User: The target is a TNase-like domain-containing protein: MYEYKCDITRVVDGDTVDAEIDLGFDIIFKSRIRLYGIDTPESRTSNKDEKARGKLAAKFLSDSILHADNIVVQTKLDKKGKFGRVLGVIVADDVDLNQALIDNYHAVPYTGQSKTLTAQMHQKNKEKLLELGKYEEVTD
The starting binder is a nanobody, numbered sequentially like the target: DVQLVESGGGLVQPGGSLRLSCAASESISRSMFWAWYRQGPGEQRELVAVILRSGEAFYADSVKGRFTISRDNAKNMVYLLMSNLRPEDTAVYYCNRDNEDPWGQGTQVTVSS

Modelled complex:
């Protein structure tokens, strides 16, 4: 596992950001980072409920980053990361944001499970957010 | 690096029960989740069960209602209680934190009449 200081330049989705990663030696690597081990609802979908929860996840991540003084990425070995993006854990002021997204019901584990199981996990998060008053069901 | 030791496997008849254990070399309370995976002959490793830091657990459809994952943070142990075992549950079972390298050696479960 490697750790690099970085600046997040854009939150693309609740589990995806664009960053400038400091590799040391005055080398800055501009890359997209996929948040390792988690899945968030899609923020760019025609499903209005999923879209709203995806935007809520992205806002949580964006707010956490905005208030952080120091951000690092802990990179993970990933076959797909070598070809298009970095896979990693974002740590903001010593807070693991991948974990914070799960703990706050914005993300579920992404461990190679079926789409059906993933959907059940997301439904459970939705129910928790409704119970806590942190989400209101989207109506047309 | 975390070291993981799986144990509790064995040969059991259909309908039987086993409890698998996973000993971790460092605190398990820091990980996003802990999970059990299995790999049958010629198959890819598949998720069996996952338990979050909150204690909430999720299961693959093939084992739901028969398996129970649990954790003991004080002992740094993760468990899989397997009941009503079937021949198709035959596999090497692995525990892992956050789906990361390294993996343990696994523990063989064989369900045969």
């Amino acid at each position: 596992m490697y750790e690099y200081k970085c600046d997040i330049t854009r939150v693309v989705d609740g589990d995806t950001v664009d960053a400038e990663i400091d590799l040391g030696f005055d080398i800055i690597f501009k890359s997209r980072i996929r948040l390792y081990g988690i899945d968030t609802p899609e923020s760019r979908t025609s499903n209005k409920d999923e879209k709203a929860r995806g935007k809520l996840a992205a806002k949580f991540l964006s707010d956490s980053i905005l208030h952080a003084d120091n951000i690092v990425v802990q990179t993970k070995l990933d076959k797909k990361g070598k070809f298009g993006r970095v896979l990693g854990v974002i740590v903001a002021d010593d807070v693991d944001l991948n974990q914070a997204l799960i703990d706050n019901y914005h993300a579920v584990p992404y461990t190679g499970q079926s789409k059906t199981l993933t959907a059940q996990m997301h439904q459970k998060n939705k129910e928790k957010l409704l119970e806590l008053g942190k989400y209101e069901e989207v109506t047309d | 690096d975390v070291q993981l030791v799986e144990s509790g496997g064995g040969l059991v008849q259909p309908g039987g029960s086993l409890r698998l254990s996973c000993a971790a070399s460092e605190s398990i309370s820091r990980s996003m989740f802990w999970a059990w995976y299995r790999q049958g002959p010629g198959e890819q490793r598949e998720l069996v069960a996952v338990i979050l830091r909150s204690g909430e657990a999720f299961y693959a459809d093939s084992v739901k209602g028969r398996f129970t994952i649990s954790r003991d943070n004080a002992k740094n142990m993760v468990y899989l209680l397997m009941s009503n075992l079937r021949p198709e549950d035959t596999a090497v079972y692995y525990c892992n934190r956050d789906n990361e390298d390294p993996w343990g050696q696994g523990t063989q479960v064989t369900v045969s009449s």
How does it sit?

Expert: Every structure and binding outcome here is computed, not measured. In CDR1, Met32 lies against the target's helical Asn98, Gln99 and Ile102, while Phe33 covers its Pro109 and Thr111 loop. CDR2 reaches target Asp103, Met121 and Lys124, and CDR3 meets target Tyr36 and Lys76.

User: The first step puts aspartate in place of Val50 and tyrosine in place of Phe58, both in CDR2. Is the binder expected to become less sticky?

Expert: Yes, it is predicted to be far less sticky. Val50 grazes target Pro109 and Met121, and Phe58 rests on target Met121 and Lys124. The variant has no reliable pose. Burying a charge beside nonpolar residues may be costly, but neither substitution is tested alone.

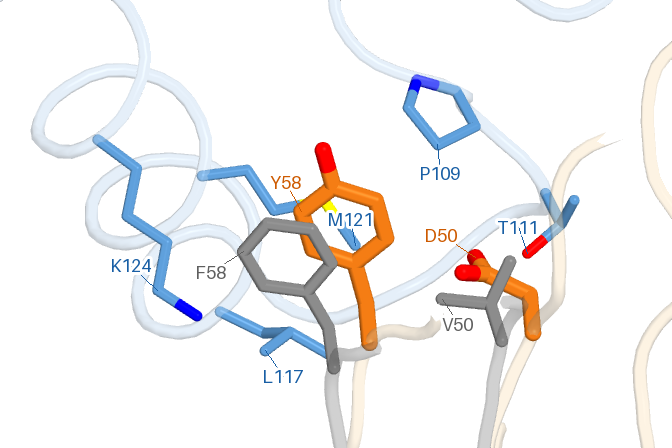
Aspartate 50 and tyrosine 58 near Pro109, Met121 and Lys124, with old side chains gray, new ones orange and target residues blue. Dashes in these pictures mark polar contacts in a single prediction; only those that persist from model to model count as bonds in the text.

User: Would leucine in place of Arg53, with lysine in place of Phe58, be expected to raise or lower binding?

Expert: Lower it sharply, the predictions say, with no dependable placement. Leucine cannot keep Arg53's salt bridge to target Asp103, and lysine brings a potentially repulsive charge toward target Lys124.

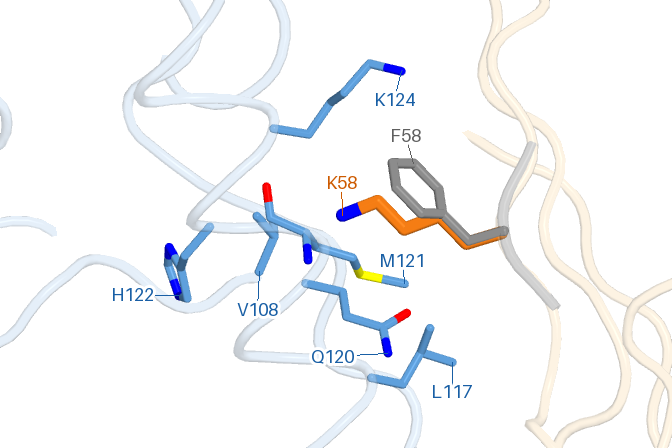
Lysine in place of Phe58 near target Met121 and Lys124, overlaid on the earlier pose.

User: Which way does predicted binding move with threonine in place of Arg53 and tyrosine in place of Asn99?

Expert: Downward, as modelled. Arg53 touches target Gln99 and Asp103, while Asn99, in CDR3, makes a backbone hydrogen bond to target Tyr36. The new pose is uncertain, though threonine may be too short or tyrosine too bulky.

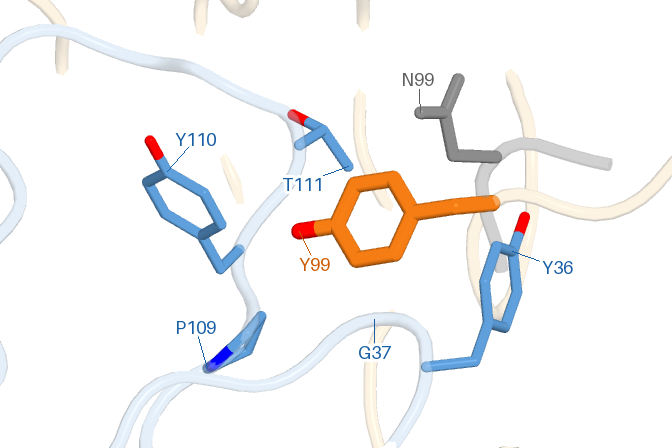
Tyrosine in place of Asn99 near target Tyr36 and Thr111.

User: With threonine in place of Ser31 and glycine in place of Glu56, is it expected to bind less well?

Expert: Yes, much less well in prediction, and its position is unresolved. Ser31 only brushes target Gln99, but Glu56 forms a salt bridge with target Lys124. Glycine removes that charge and may loosen CDR2.

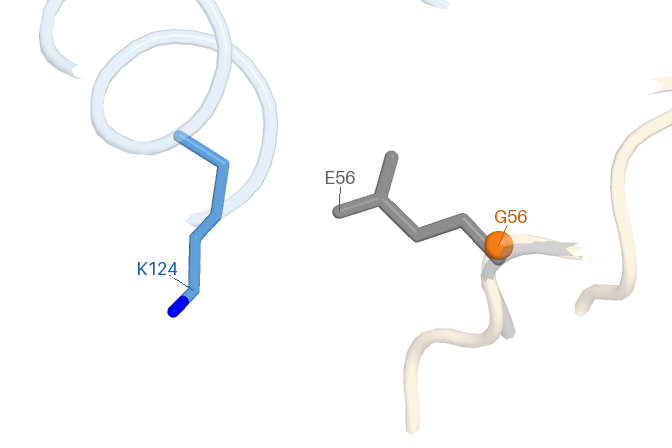
Glycine in place of Glu56 beside target Lys124.

User: Is it predicted to be less sticky with leucine in place of Phe33 and isoleucine in place of Phe58?

Expert: Yes, the expected loss is large. The original rings cover target Pro109 and Thr111, and Met121 and Lys124, respectively. Both replacements are hydrophobic, yet no convincing pose emerges, suggesting that size or flatness matters at one site or both.

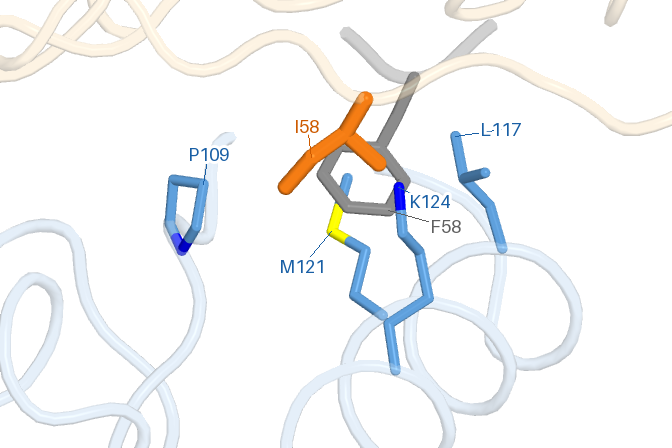
Isoleucine in place of Phe58 near target Met121 and Lys124.

User: Would tyrosine in place of both Arg53 and Asp101 be predicted to raise or lower binding?

Expert: It is predicted to lower it greatly. Asp101, in CDR3, has no steady partner, whereas Arg53 pairs with target Asp103, a charge interaction tyrosine cannot supply. Without a trustworthy pose, the cause stays open.

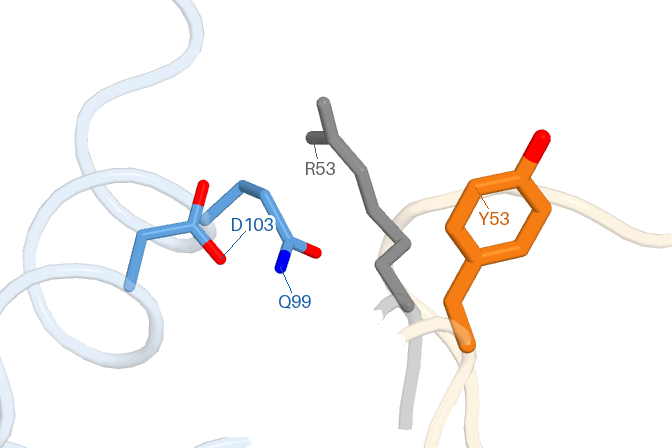
Tyrosine in place of Arg53 near target Gln99 and Asp103.

User: Where does computed binding go with serine in place of Met32 and methionine in place of Phe58?

Expert: Steeply downward in the predictions, with no settled arrangement. Serine is probably too small and polar to fill Met32's space against target Asn98, Gln99 and Ile102, and the ring against target Met121 is also gone.

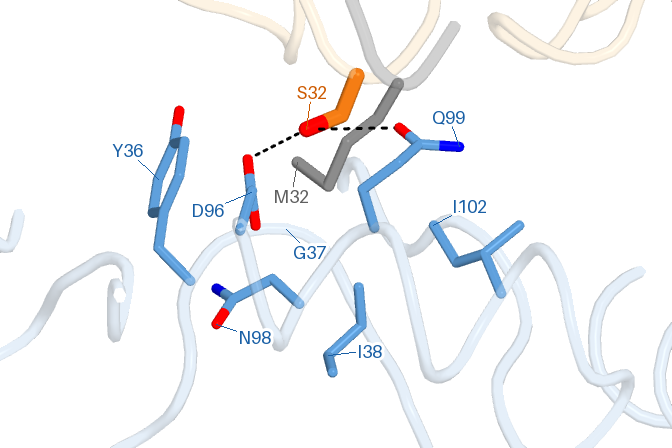
Serine in place of Met32 near target Asn98, Gln99 and Ile102.

User: Is it predicted to bind less well with proline in place of Arg53 and phenylalanine in place of Glu56?

Expert: Yes, far less well, as computed. The charges that pair CDR2 with target Asp103 and Lys124 both disappear, and proline may distort the loop. The variant cannot be placed with confidence.

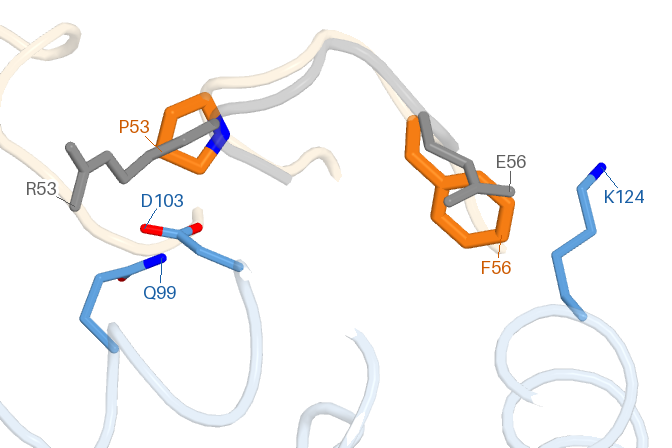
Proline 53 and phenylalanine 56 near target Gln99, Asp103 and Lys124, overlaid on the earlier pose.

User: Are lysine in place of Phe33 and threonine in place of Glu100 expected to make it less sticky?

Expert: Yes, predicted stickiness falls heavily, and the pose is doubtful. Lysine seems a poor substitute for a ring against target Pro109. In CDR3, Glu100 touches target Tyr36 and forms a salt bridge with target Lys76, which threonine cannot do.

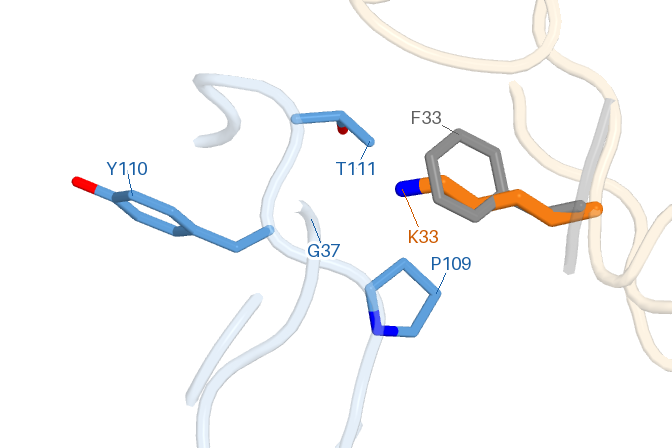
Lysine in place of Phe33 near target Pro109 and Thr111, overlaid on the earlier pose.

User: Would phenylalanine in place of Val50, with glutamate in place of Asp98, be predicted to raise or lower binding?

Expert: It is expected to lower it greatly, leaving no clear pose. A ring may not fit where Val50 skims target Pro109 and Met121. Asp98 bonds to target Tyr36 through the backbone, which glutamate could in principle preserve.

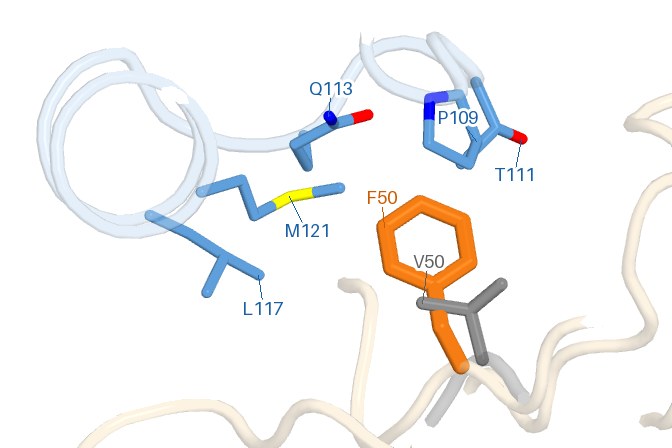
Phenylalanine in place of Val50 near target Pro109 and Met121.

User: Which direction does modelled binding take with methionine in place of Phe33 and serine in place of Arg53?

Expert: Downward, by prediction, again without a firm placement. Flexible methionine may cover target Pro109 and Thr111 less well than a ring, and serine lacks arginine's reach toward target Gln99 and Asp103. The starting design remains the best design so far.

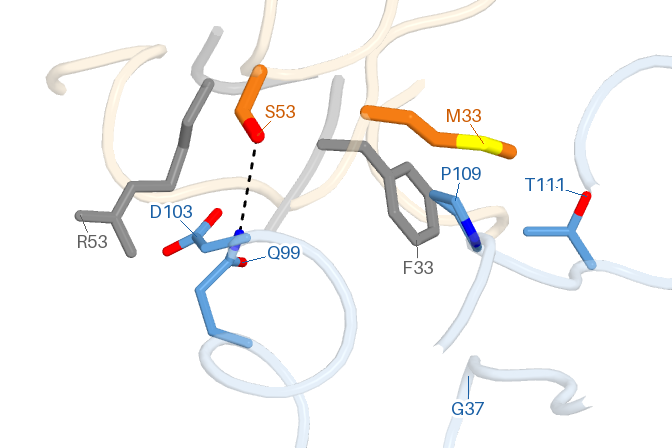
Methionine 33 and serine 53 near target Pro109, Thr111, Gln99 and Asp103.

User: Is it expected to bind less well with tyrosine in place of Phe58 and valine in place of Asp98?

Expert: No, it is predicted to bind better, and both substitutions carry forward. Tyr58 keeps a ring against target Met121 and Lys124, while Val98 trades the backbone bond for packing against target Tyr36. Met32 also reaches target Ile38, although Arg53 loses its salt bridge, which therefore looks dispensable. Since Tyr58 is tolerated here, Asp50 probably explains the first step's loss.

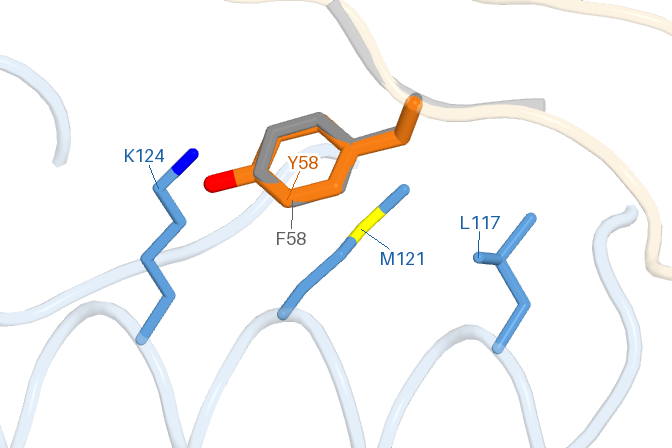
Tyrosine in place of Phe58 near target Met121 and Lys124.

User: From there, are glutamate in place of Val98 and glycine in place of Asn99 predicted to make it less sticky?

Expert: No, it becomes far stickier in the model, making this the best design so far. Glu98 restores the backbone bond to target Tyr36. Asn99 lies against target Thr111 before the change, whereas Gly99 only grazes Tyr36 and Thr111. Framework residues Tyr37 and Leu47 gain contact with target Thr111 and Leu117, respectively, and Glu100 exchanges a hydrogen bond to Tyr36 for a salt bridge with target Lys76. Glycine may let the binder settle closer, though the credit cannot be divided. Glu98's fit also casts suspicion on the earlier Phe50.

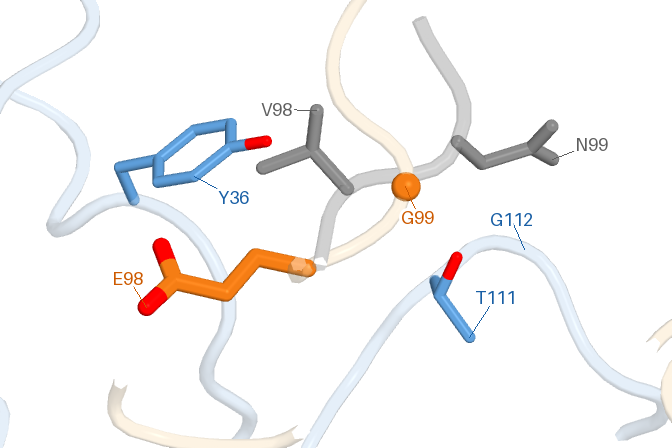
Glutamate 98 and glycine 99 near target Tyr36 and Thr111.

User: Would aspartate in place of Ser31, with phenylalanine in place of Leu52, be expected to raise or lower binding?

Expert: Lower it substantially, as predicted, with no credible pose. Ser31 scarcely meets target Gln99, and Leu52 sits against target Pro109. A larger ring could crowd that spot, or the added charge could be unwelcome.

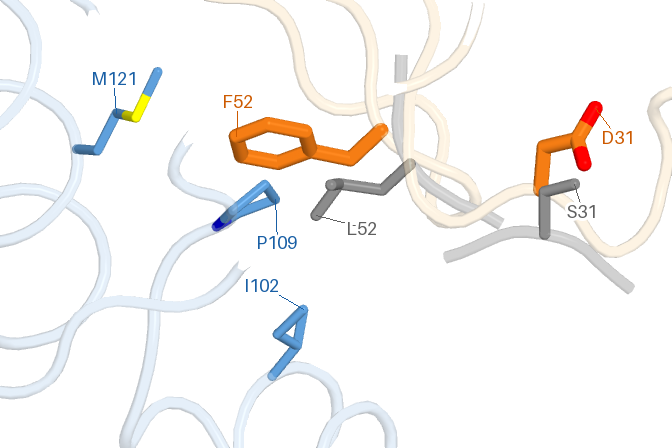
Aspartate 31 and phenylalanine 52 near target Ile102 and Pro109.

User: Which way is binding expected to move with serine in place of Arg53 and tyrosine in place of Ala57?

Expert: Predicted binding moves downward. Arg53 lies along target Gln99 and hydrogen-bonds to it, while serine hardly reaches it. Tyr57 gains a backbone bond to target Lys124, which Ala57 only brushes, but that apparently does not compensate.

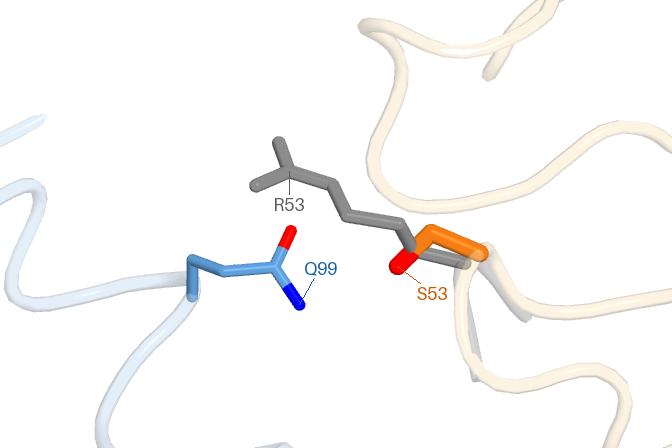
Serine in place of Arg53 beside target Gln99.

User: Is it predicted to bind less well with tyrosine in place of Glu100 and proline in place of Asp101?

Expert: No, it is expected to bind better, and becomes the best design so far. Glu100 and Asp101 give up salt bridges with target Lys76 and Lys79, respectively. Tyr100 instead nestles against target Tyr36, Lys76 and Leu77 and hydrogen-bonds to Leu77's backbone. Pro101 has no lasting contact, and Leu47 loses target Leu117. The ring's packing plausibly outweighs the lost charge pairs, though proline may also help by stiffening CDR3.

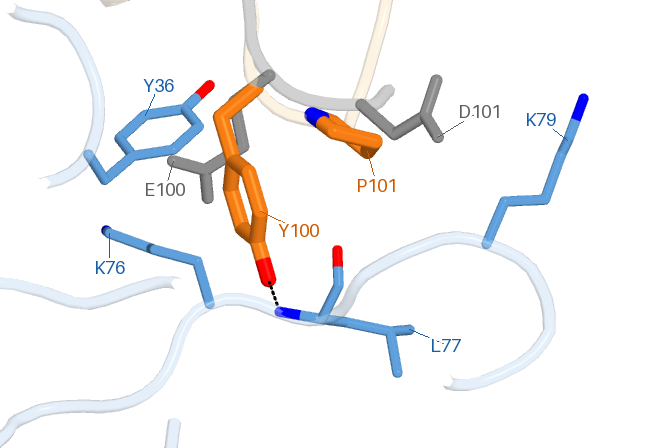
Tyrosine 100 and proline 101 near target Tyr36, Lys76, Leu77 and Lys79.

User: Is it expected to be less sticky with threonine in place of Met32 and glutamate in place of Val50?

Expert: Yes, far less sticky by prediction, and no pose is secure. Met32 now spans target Gly37, Ile38, Asn98, Gln99 and Ile102, probably too much for threonine to cover. Glutamate also puts a charge where Val50 meets target Pro109.

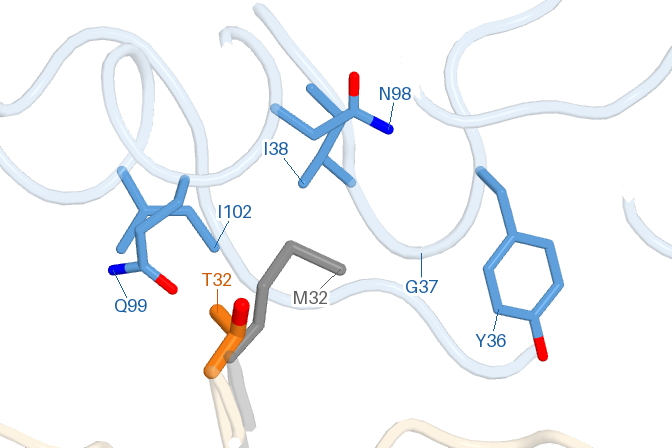
Threonine in place of Met32 near target Ile38, Gln99 and Ile102, overlaid on the earlier pose.

User: Which design is best overall?

Expert: The one carrying Tyr58, Glu98, Gly99, Tyr100 and Pro101, predicted to bind far better than the start, with a confidently modelled interface: DVQLVESGGGLVQPGGSLRLSCAASESISRSMFWAWYRQGPGEQRELVAVILRSGEAYYADSVKGRFTISRDNAKNMVYLLMSNLRPEDTAVYYCNREGYPPWGQGTQVTVSS

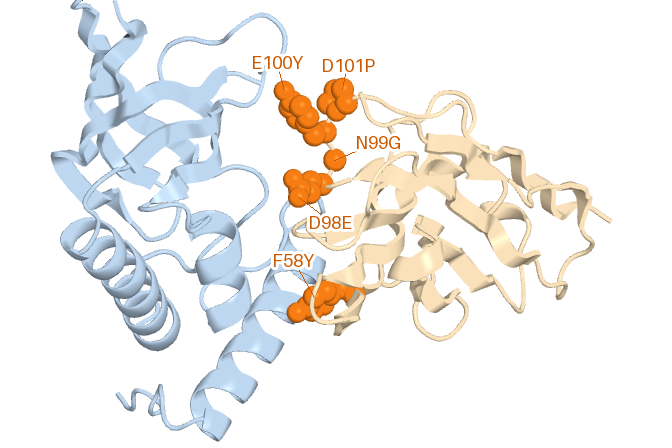
The final complex, with the target pale blue, the binder pale orange and side chains differing from the start as orange spheres.

User: What does this target want from a binder?

Expert: The predictions favor a nonpolar center: long Met32 between the target's Ile38 loop and Ile102 helix, and Phe33, Val50 and Leu52 around target Pro109. Position 58 appears to need an aromatic ring against target Met121 and Lys124, and position 53 a long hydrogen-bond donor for target Gln99. Framework residues Tyr37, Asp61 and Lys64 add hydrogen bonds to target Thr111 and Gln120.

In CDR3, they favor Glu98 and small Gly99 making backbone bonds to target Tyr36, followed by Tyr100 against the target's Leu77 loop, with Pro101 alongside.

They argue against shortening Met32 or Arg53, removing the rings at 33 and 58, replacing Glu56, or placing charge or extra bulk near target Pro109. Because every substitution comes paired with another, each preference remains an inference.